Mutating a helical minibinder against Osmotically-inducible protein Y

The starting design was a 74-residue minibinder that laid two helices against Osmotically-inducible protein Y. All structures and binding effects described here were inferred by computation, not observed in experiments.

Target sequence: MADKTRNAAAAVANKTDRATDNVADSSTVRKGSAVVADSVITTKVKADIFKEPELKSMAIHVETEKGVVMLSGFVDSKADADKAVALAKSVEGVSNVKSAIKVK

Starting binder: QSLKERLDYNIDRQMRTIVKILTIAATGKKVPDNEPDDPDAGIIPPSPAAHILMLDRRLQRLDREQIDLYLALN

Co-folded model of the target and the binder:
């Protein structure tokens, strides 16, 4: 169980790093539609959250519309909420981040 | 199967979905999608862009399910 989970987390980290390094290659996806671009942003934000051990087990919901990321759900501390917002802001294509995350 | 095990399984499914989306975005090509518990896995999308949008809908469903499982545990 633990080995399988760590392997999945490592696979997410590796794929995220490659996708981030190849932002120019994302041009194929950008030519498709703005909706696809928002989906890729959502996916990158979630990937970054799952890479963080402190955030992975939280219940953070991520949506993106026209480059605006909306975060909601539940975390254990304000520091966790602040980290999630910072991660979302760091993703290419994000114009704004709105947070409705609650601390449990 | 406990709620905790269901939450862990949900997170594993999300991670696999994320890897697929990012792989399609990086390569411009569709990927194999053998997910026994996701009903859309049997659908063959017509393009890489359509594949990303299908997987994004799956990710959003799993994300909402994660919240429900978290609240049921707490």

The binder's first helix, through Gln14, Met15, Ile18, Ile21 and Leu22, covered a target helix bearing Thr43, Lys46, Ala47 and Phe50. Its second helix ran from the target's Val35 and Val36, past Lys46 and the strand around His61, to the loop residues Ala59 and Phe74. Each candidate was built on the best design so far, the baseline, and compared with it.

1. Mutating the binder's isoleucine 67 to histidine put the candidate ahead in the prediction. In the second helix, Ile67 had rested against the target's Ala59, His61 and Phe74, whereas histidine only grazed Ala59 and Phe74. Binder Ile11 gained contact with target Phe50, but hydrogen bonds to the target's Val62 backbone disappeared. The contacts did not explain the gain. His67 joined the baseline.

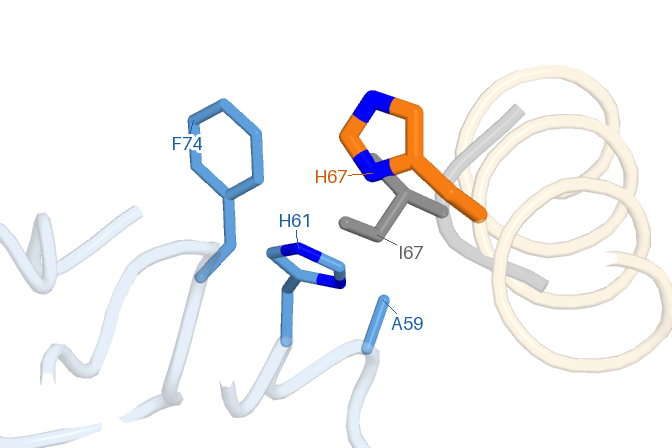
Isoleucine 67 to histidine near target Ala59, His61 and Phe74, with the old side chain gray, the new one orange and target residues blue. Each close-up shows one of several predicted models, with close polar atoms joined by dashes; the text goes by what most predictions agree on, which may be fewer bonds.

2. With glycine 28 to tyrosine and aspartate 63 to tryptophan, the binder was less likely to bind, by the model. The new loop tyrosine reached target Val29. Tryptophan hydrogen-bonded to the backbone of target Ala59 and Ile60, but gave up the aspartate's salt bridge to Lys46 and hydrogen bond to His61. Binder Gln14 also let go of that lysine. Losing these polar links may have outweighed the additions, though neither mutation was tested alone.

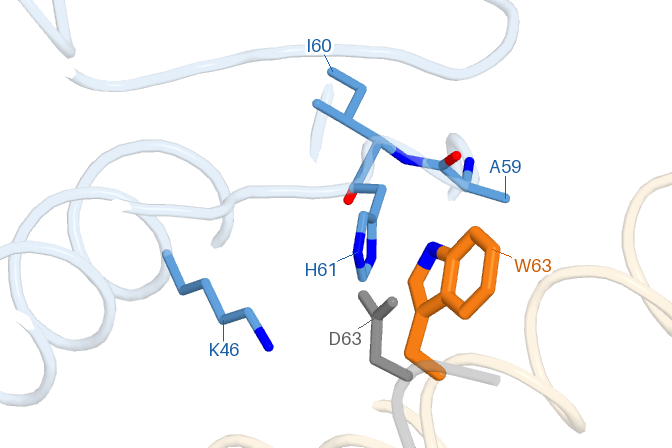
Aspartate 63 to tryptophan, with target Lys46, Ala59, Ile60 and His61.

3. Leucine 22 to arginine, paired with alanine 49 to proline, came out behind in the prediction. In the first helix, Leu22 had touched the target's Thr16 and Thr43, and arginine kept only Thr43. Proline, like alanine, just brushed target Val36. The binder shifted, and its Ile18 left target Ala47. Either mutation could have been responsible.

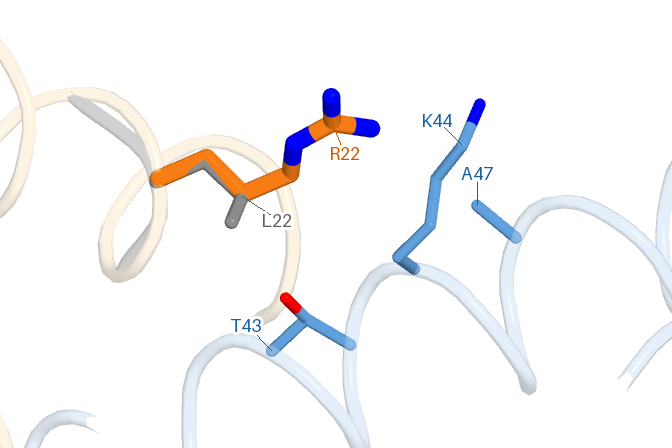
Leucine 22 to arginine near target Thr43, Lys44 and Ala47, with the old binder laid onto the new pose.

4. Leucine 22 to asparagine, on its own, made binding much less likely, by the model. Leucine's contacts with target Thr16 and Thr43 gave way to faint ones with Val40, Thr43 and Lys44. A polar amide was probably a poor substitute for a hydrocarbon side chain against this stretch of helix.

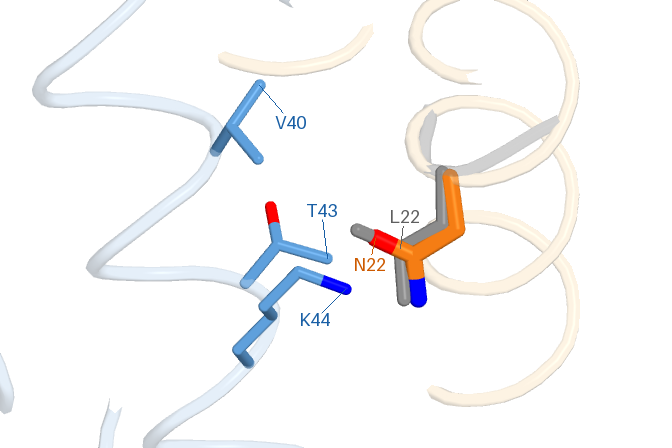
Leucine 22 to asparagine beside target Val40, Thr43 and Lys44, with the old binder overlaid on the new pose.

5. Changing aspartate 63 to leucine left the candidate far behind in the prediction. Leucine lay against the target's Ile60 and His61 but could form neither the salt bridge to Lys46 nor the hydrogen bond to His61. Binder Gln14 again lost its bond to that lysine. The site appeared to need a polar partner for these target side chains.

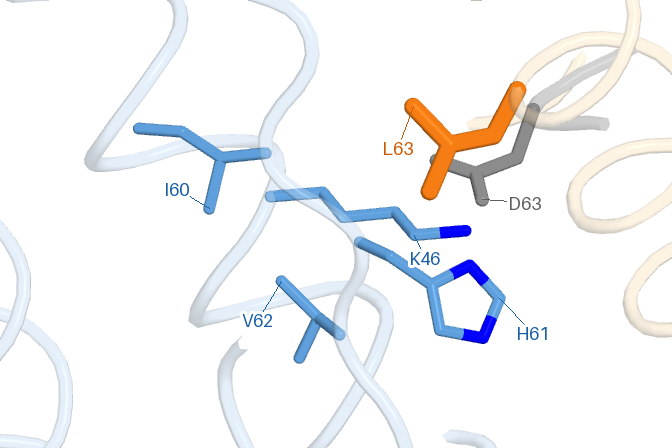
Aspartate 63 to leucine among target Lys46, Ile60, His61 and Val62.

6. The candidate carrying aspartate 56 to histidine and aspartate 63 to serine was more likely to bind, by the model. In the second helix, His56 kept the contact with target Ser39 and added Thr42. Ser63 hydrogen-bonded to target Lys46 and His61, suggesting that a neutral hydroxyl could stand in for the charge. Binder Gln60 regained its bond to the target's Val62 backbone. The credit could not be divided, and both mutations entered the baseline.

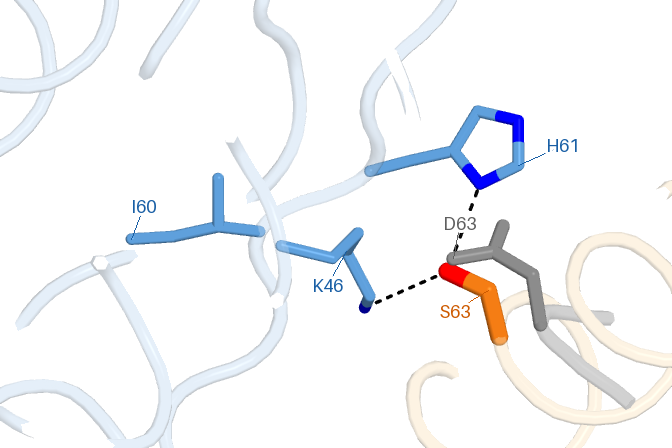
Aspartate 63 to serine, with target Lys46, Ile60 and His61.

7. Leucine 22 to tyrosine with alanine 25 to glutamine fell well behind in the prediction. Tyrosine spread from the target's Thr43 onto Lys44 and Ala47, and glutamine settled against target Val40, which alanine had only skimmed. The added contacts did not account for the drop, although the larger side chains may have fitted poorly between the helices.

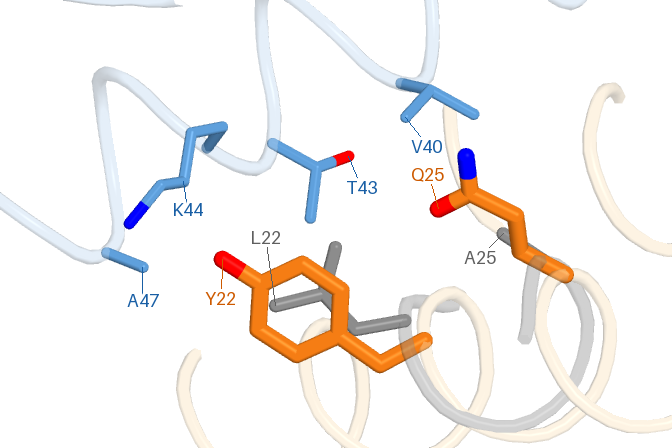
Leucine 22 to tyrosine and alanine 25 to glutamine, facing target Val40, Thr43, Lys44 and Ala47.

8. Histidine 67 to phenylalanine and tyrosine 70 to arginine together left the prediction about level. Phe67 met target Ala59 and Phe74, as histidine had. Arg70 replaced tyrosine's hydrogen bond to target Asp76 with a salt bridge and bonded to the backbone of Met58 and Phe74. Binder Gln66, however, lost its own bond to Met58. Gains and losses may have cancelled, and the baseline stayed.

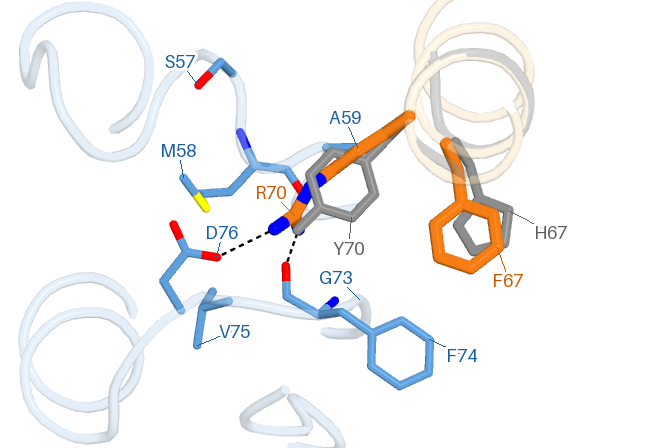
Tyrosine 70 to arginine and histidine 67 to phenylalanine near target Met58, Ala59, Phe74 and Asp76, with the old binder superimposed on the new pose.

9. Asparagine 74 to leucine made the binder about as likely to bind as before, by the model. Both side chains, at the binder's C-terminus, leaned on target Lys104, so polarity seemed to matter little there. Asn74 was retained.

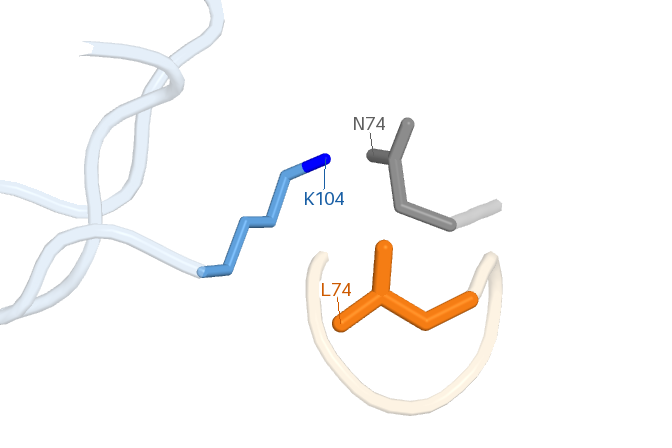
Asparagine 74 to leucine next to target Lys104.

10. For leucine 71 to methionine, the prediction was essentially a tie. Near the end of the second helix, either hydrophobic side chain covered the target's Phe74, which probably made them interchangeable. The baseline kept leucine.

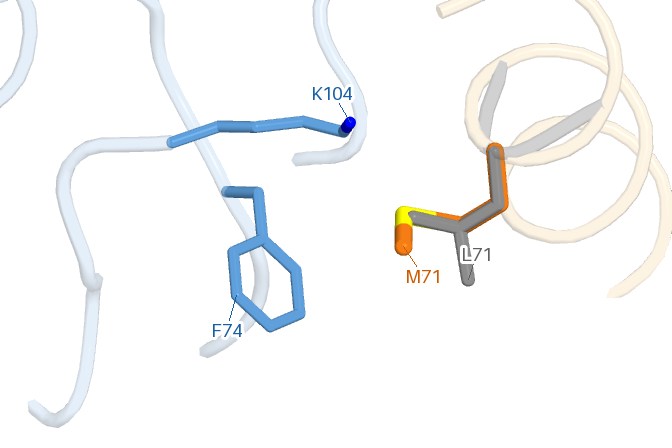
Leucine 71 to methionine near target Phe74 and Lys104, with the old binder laid onto the new pose.

11. Combining leucine 22 to phenylalanine with leucine 71 to asparagine made binding far less likely, by the model. Phe22 reached beyond the target's Thr43 to Thr16, Ala19, Lys44 and Ala47, while Asn71 nearly lost hold of target Phe74. Binder Gln66 also lost a bond to the target's Lys56 backbone. Ring bulk at 22, lost hydrophobic cover at 71, or both could have caused the drop.

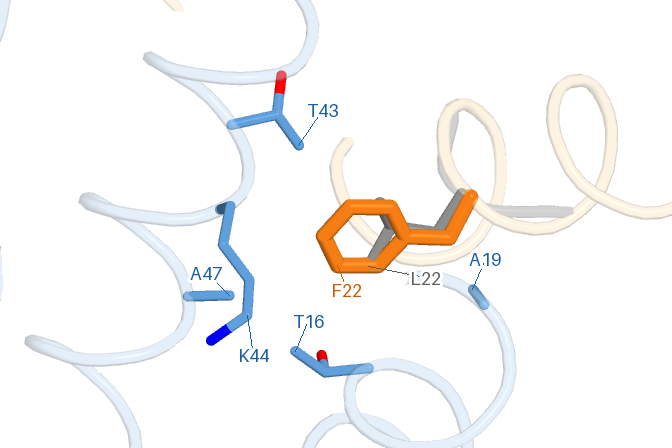
Leucine 22 to phenylalanine among target Thr16, Ala19, Thr43, Lys44 and Ala47, with the old binder overlaid on the new pose.

12. Histidine 56 to asparagine plus glutamine 60 to glutamate came out far behind in the prediction. Asn56 touched target Ser39 but not Thr42. Glu60 lost glutamine's contact with target His61 and its hydrogen bond to the Val62 backbone, and binder Ser63 parted from target Lys46. Glutamate lacks the amide's hydrogen-bond donor and may have been repelled by target Glu63, though its share of the loss was unresolved.

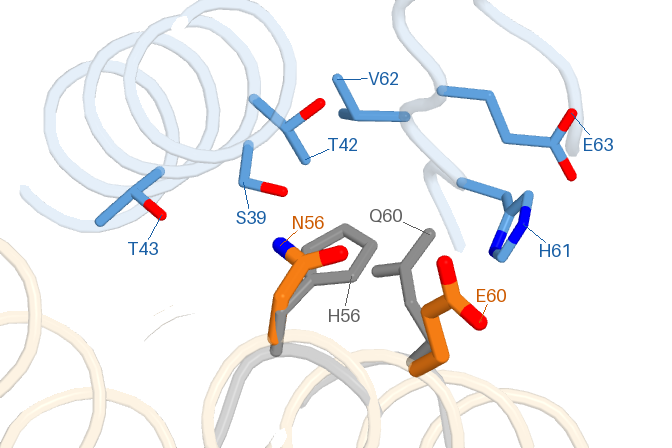
Histidine 56 to asparagine and glutamine 60 to glutamate, with target Ser39, Thr42, His61, Val62 and Glu63.

13. Histidine 56 to leucine alone was much less likely to bind, by the model. Leucine also held target Ser39 without reaching Thr42. The binder moved, breaking the contact of its Leu53 with target Val36 and the bond of its Gln60 to target Val62. Aspartate, asparagine and leucine had all missed Thr42, suggesting that histidine's ring helped seat the second helix.

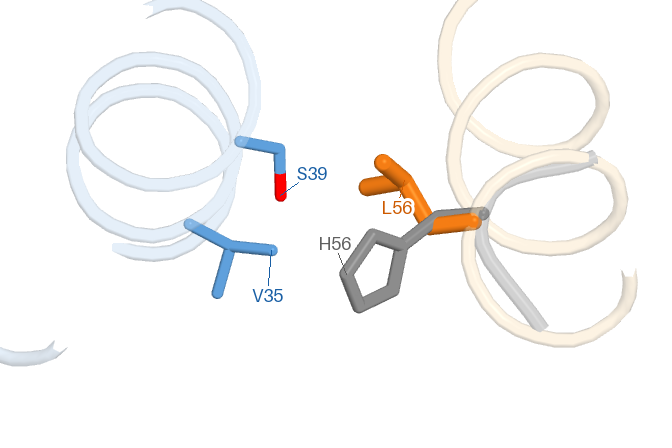
Histidine 56 to leucine near target Val35 and Ser39, with the old binder superimposed on the new pose.

14. Leucine 59 to phenylalanine dropped the candidate far behind in the prediction. This second-helix position traded target Thr43 for Thr42 and Lys46, and binder Gln66 gained a hydrogen bond to that lysine. The contacts offered no clear cause, though the ring may have crowded the polar groups around it.

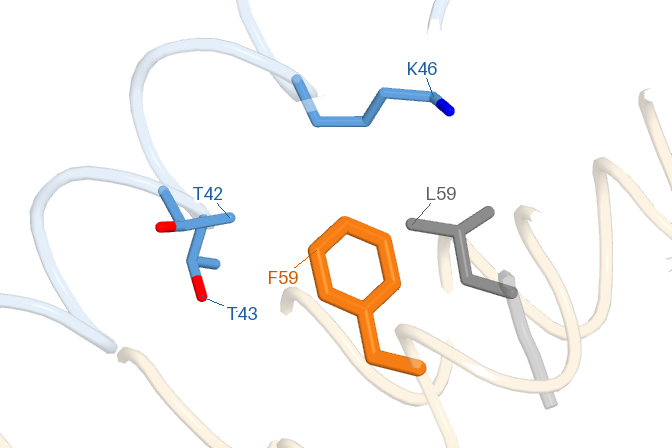
Leucine 59 to phenylalanine against target Thr42, Thr43 and Lys46.

15. With glutamine 66 to isoleucine, binding became far less likely, by the model. From the second helix, glutamine had hydrogen-bonded to the target loop's backbone at Lys56 and Met58, whereas isoleucine merely lay against Met58. Binder Ile11 slid from target Lys56 and Ser57 to Met58. The exposed backbone probably needed a polar partner that isoleucine could not supply.

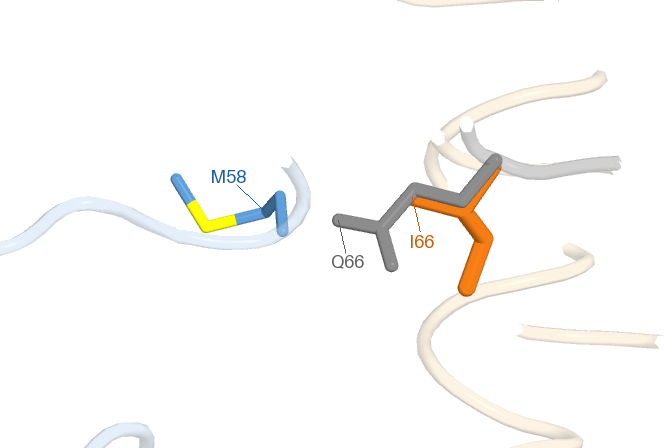
Glutamine 66 to isoleucine beside target Met58, with the old binder laid onto the new pose.

16. Glutamine 14 to glutamate and glutamine 60 to methionine came out behind in the prediction. Glu14 stayed on target Phe50 but, despite its complementary charge, lost the hydrogen bond to Lys46. Met60 turned to target Thr42, leaving His61 and the Val62 backbone. Binder Gln66 picked up target Lys46, apparently without compensating. Either lost amide could have mattered.

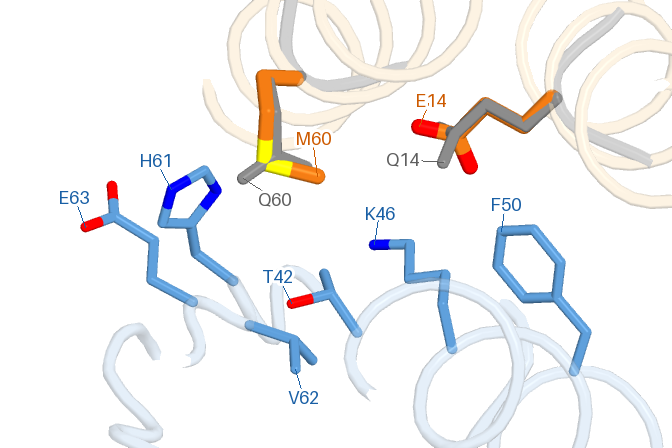
Glutamine 60 to methionine and glutamine 14 to glutamate, with target Thr42, Lys46, Phe50, His61 and Val62.

17. Valine 19 to aspartate, together with histidine 67 to isoleucine, was more likely to bind, by the model. Neither residue at 19, in the first helix, made lasting contact with the target. The restored Ile67 added target His61 to Ala59 and Phe74, and binder Tyr70 also reached target Phe74. Since histidine had earlier beaten isoleucine, the preference at 67 may have depended on its neighbors, or Asp19 may have acted indirectly. Both mutations joined the baseline.

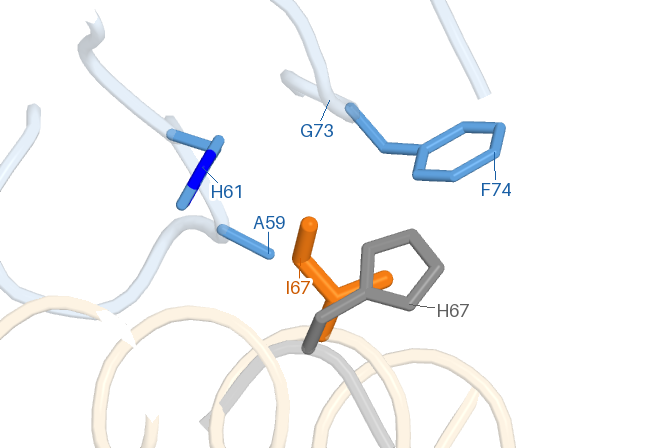
Histidine 67 to isoleucine, with target Ala59, His61, Gly73 and Phe74.

18. Serine 63 to alanine fell behind in the prediction. Without the hydroxyl, the hydrogen bonds to target Lys46 and His61 dwindled to glancing contact, and gains by binder Ile11, Leu59 and Gln66 did not offset this. Small size alone seemed insufficient, consistent with the aspartate, serine, leucine and tryptophan results.

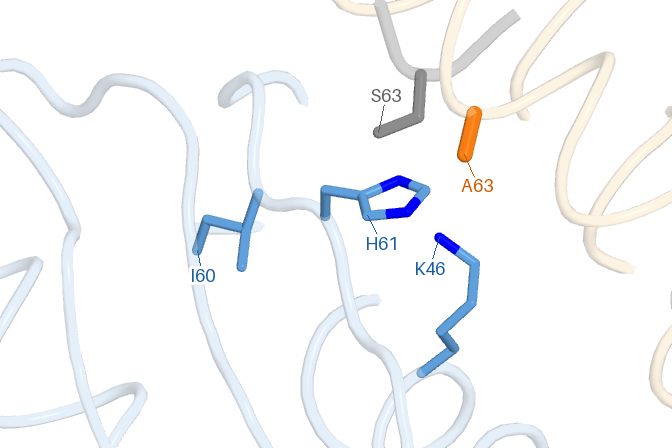
Serine 63 to alanine near target Lys46, Ile60 and His61.

19. Alanine 25 to glycine ran about even with the baseline in the prediction. Alanine had only brushed target Val40 and glycine made no persistent contact, so the methyl group probably contributed little. Ala25 stayed.

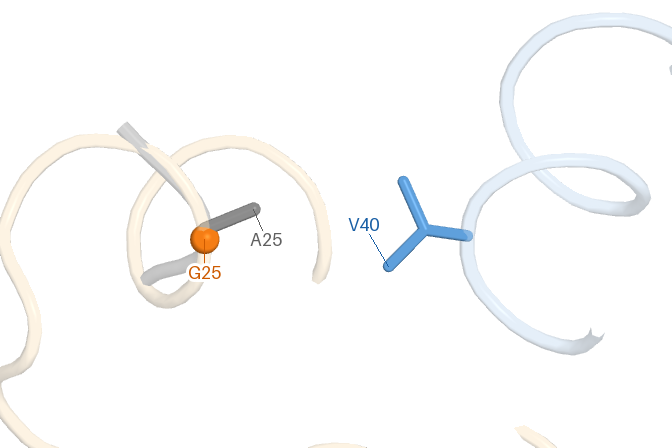
Alanine 25 to glycine opposite target Val40.

The best design overall was candidate 17, which differed from the start by valine 19 to aspartate, aspartate 56 to histidine and aspartate 63 to serine. It came out far ahead of the starting design in the prediction, with a confidently modelled interface.

Final binder: QSLKERLDYNIDRQMRTIDKILTIAATGKKVPDNEPDDPDAGIIPPSPAAHILMLHRRLQRLSREQIDLYLALN

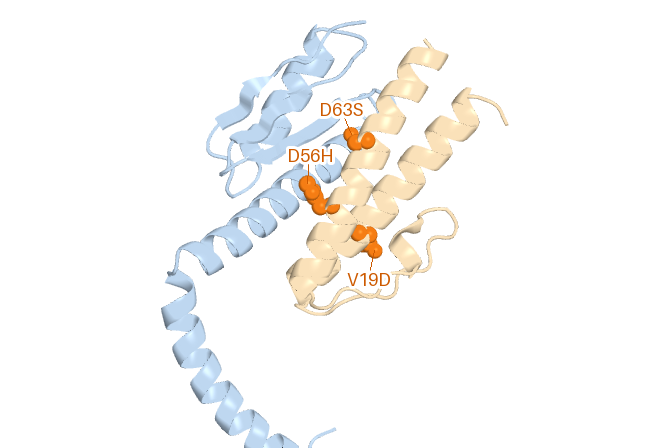
The final complex, with the target pale blue, the binder pale orange and side chains that differ from the start as orange spheres.

The predictions favored hydrophobic cover around a polar center. Binder Ile11, Met15, Ile18, Ile21 and Leu22 covered the target helix from Thr43 to Phe50, Ile52 and Leu53 met the target's Val35 and Val36 patch, and Ile67, Tyr70 and Leu71 gathered on target Phe74. In the center, the predictions favored a small hydrogen-bonding side chain at binder position 63 for target Lys46 and His61, and histidine at 56 for target Ser39 and Thr42. They also favored glutamines at 14, 60 and 66, which bonded to target Lys46 and the backbone of Val62 and Met58, although only 66 was tested alone.

The changes to avoid, by the model, were nonpolar replacements at binder positions 56, 63 and 66, phenylalanine at 59 and asparagine at 22. Arginine and aromatics at 22 also fared poorly, though always alongside another mutation. Conservative changes at 25 and 71, and leucine at 74, were tolerated. Extra contacts often failed to improve predicted binding, and the predictions favored keeping the central hydrogen bonds over adding bulk.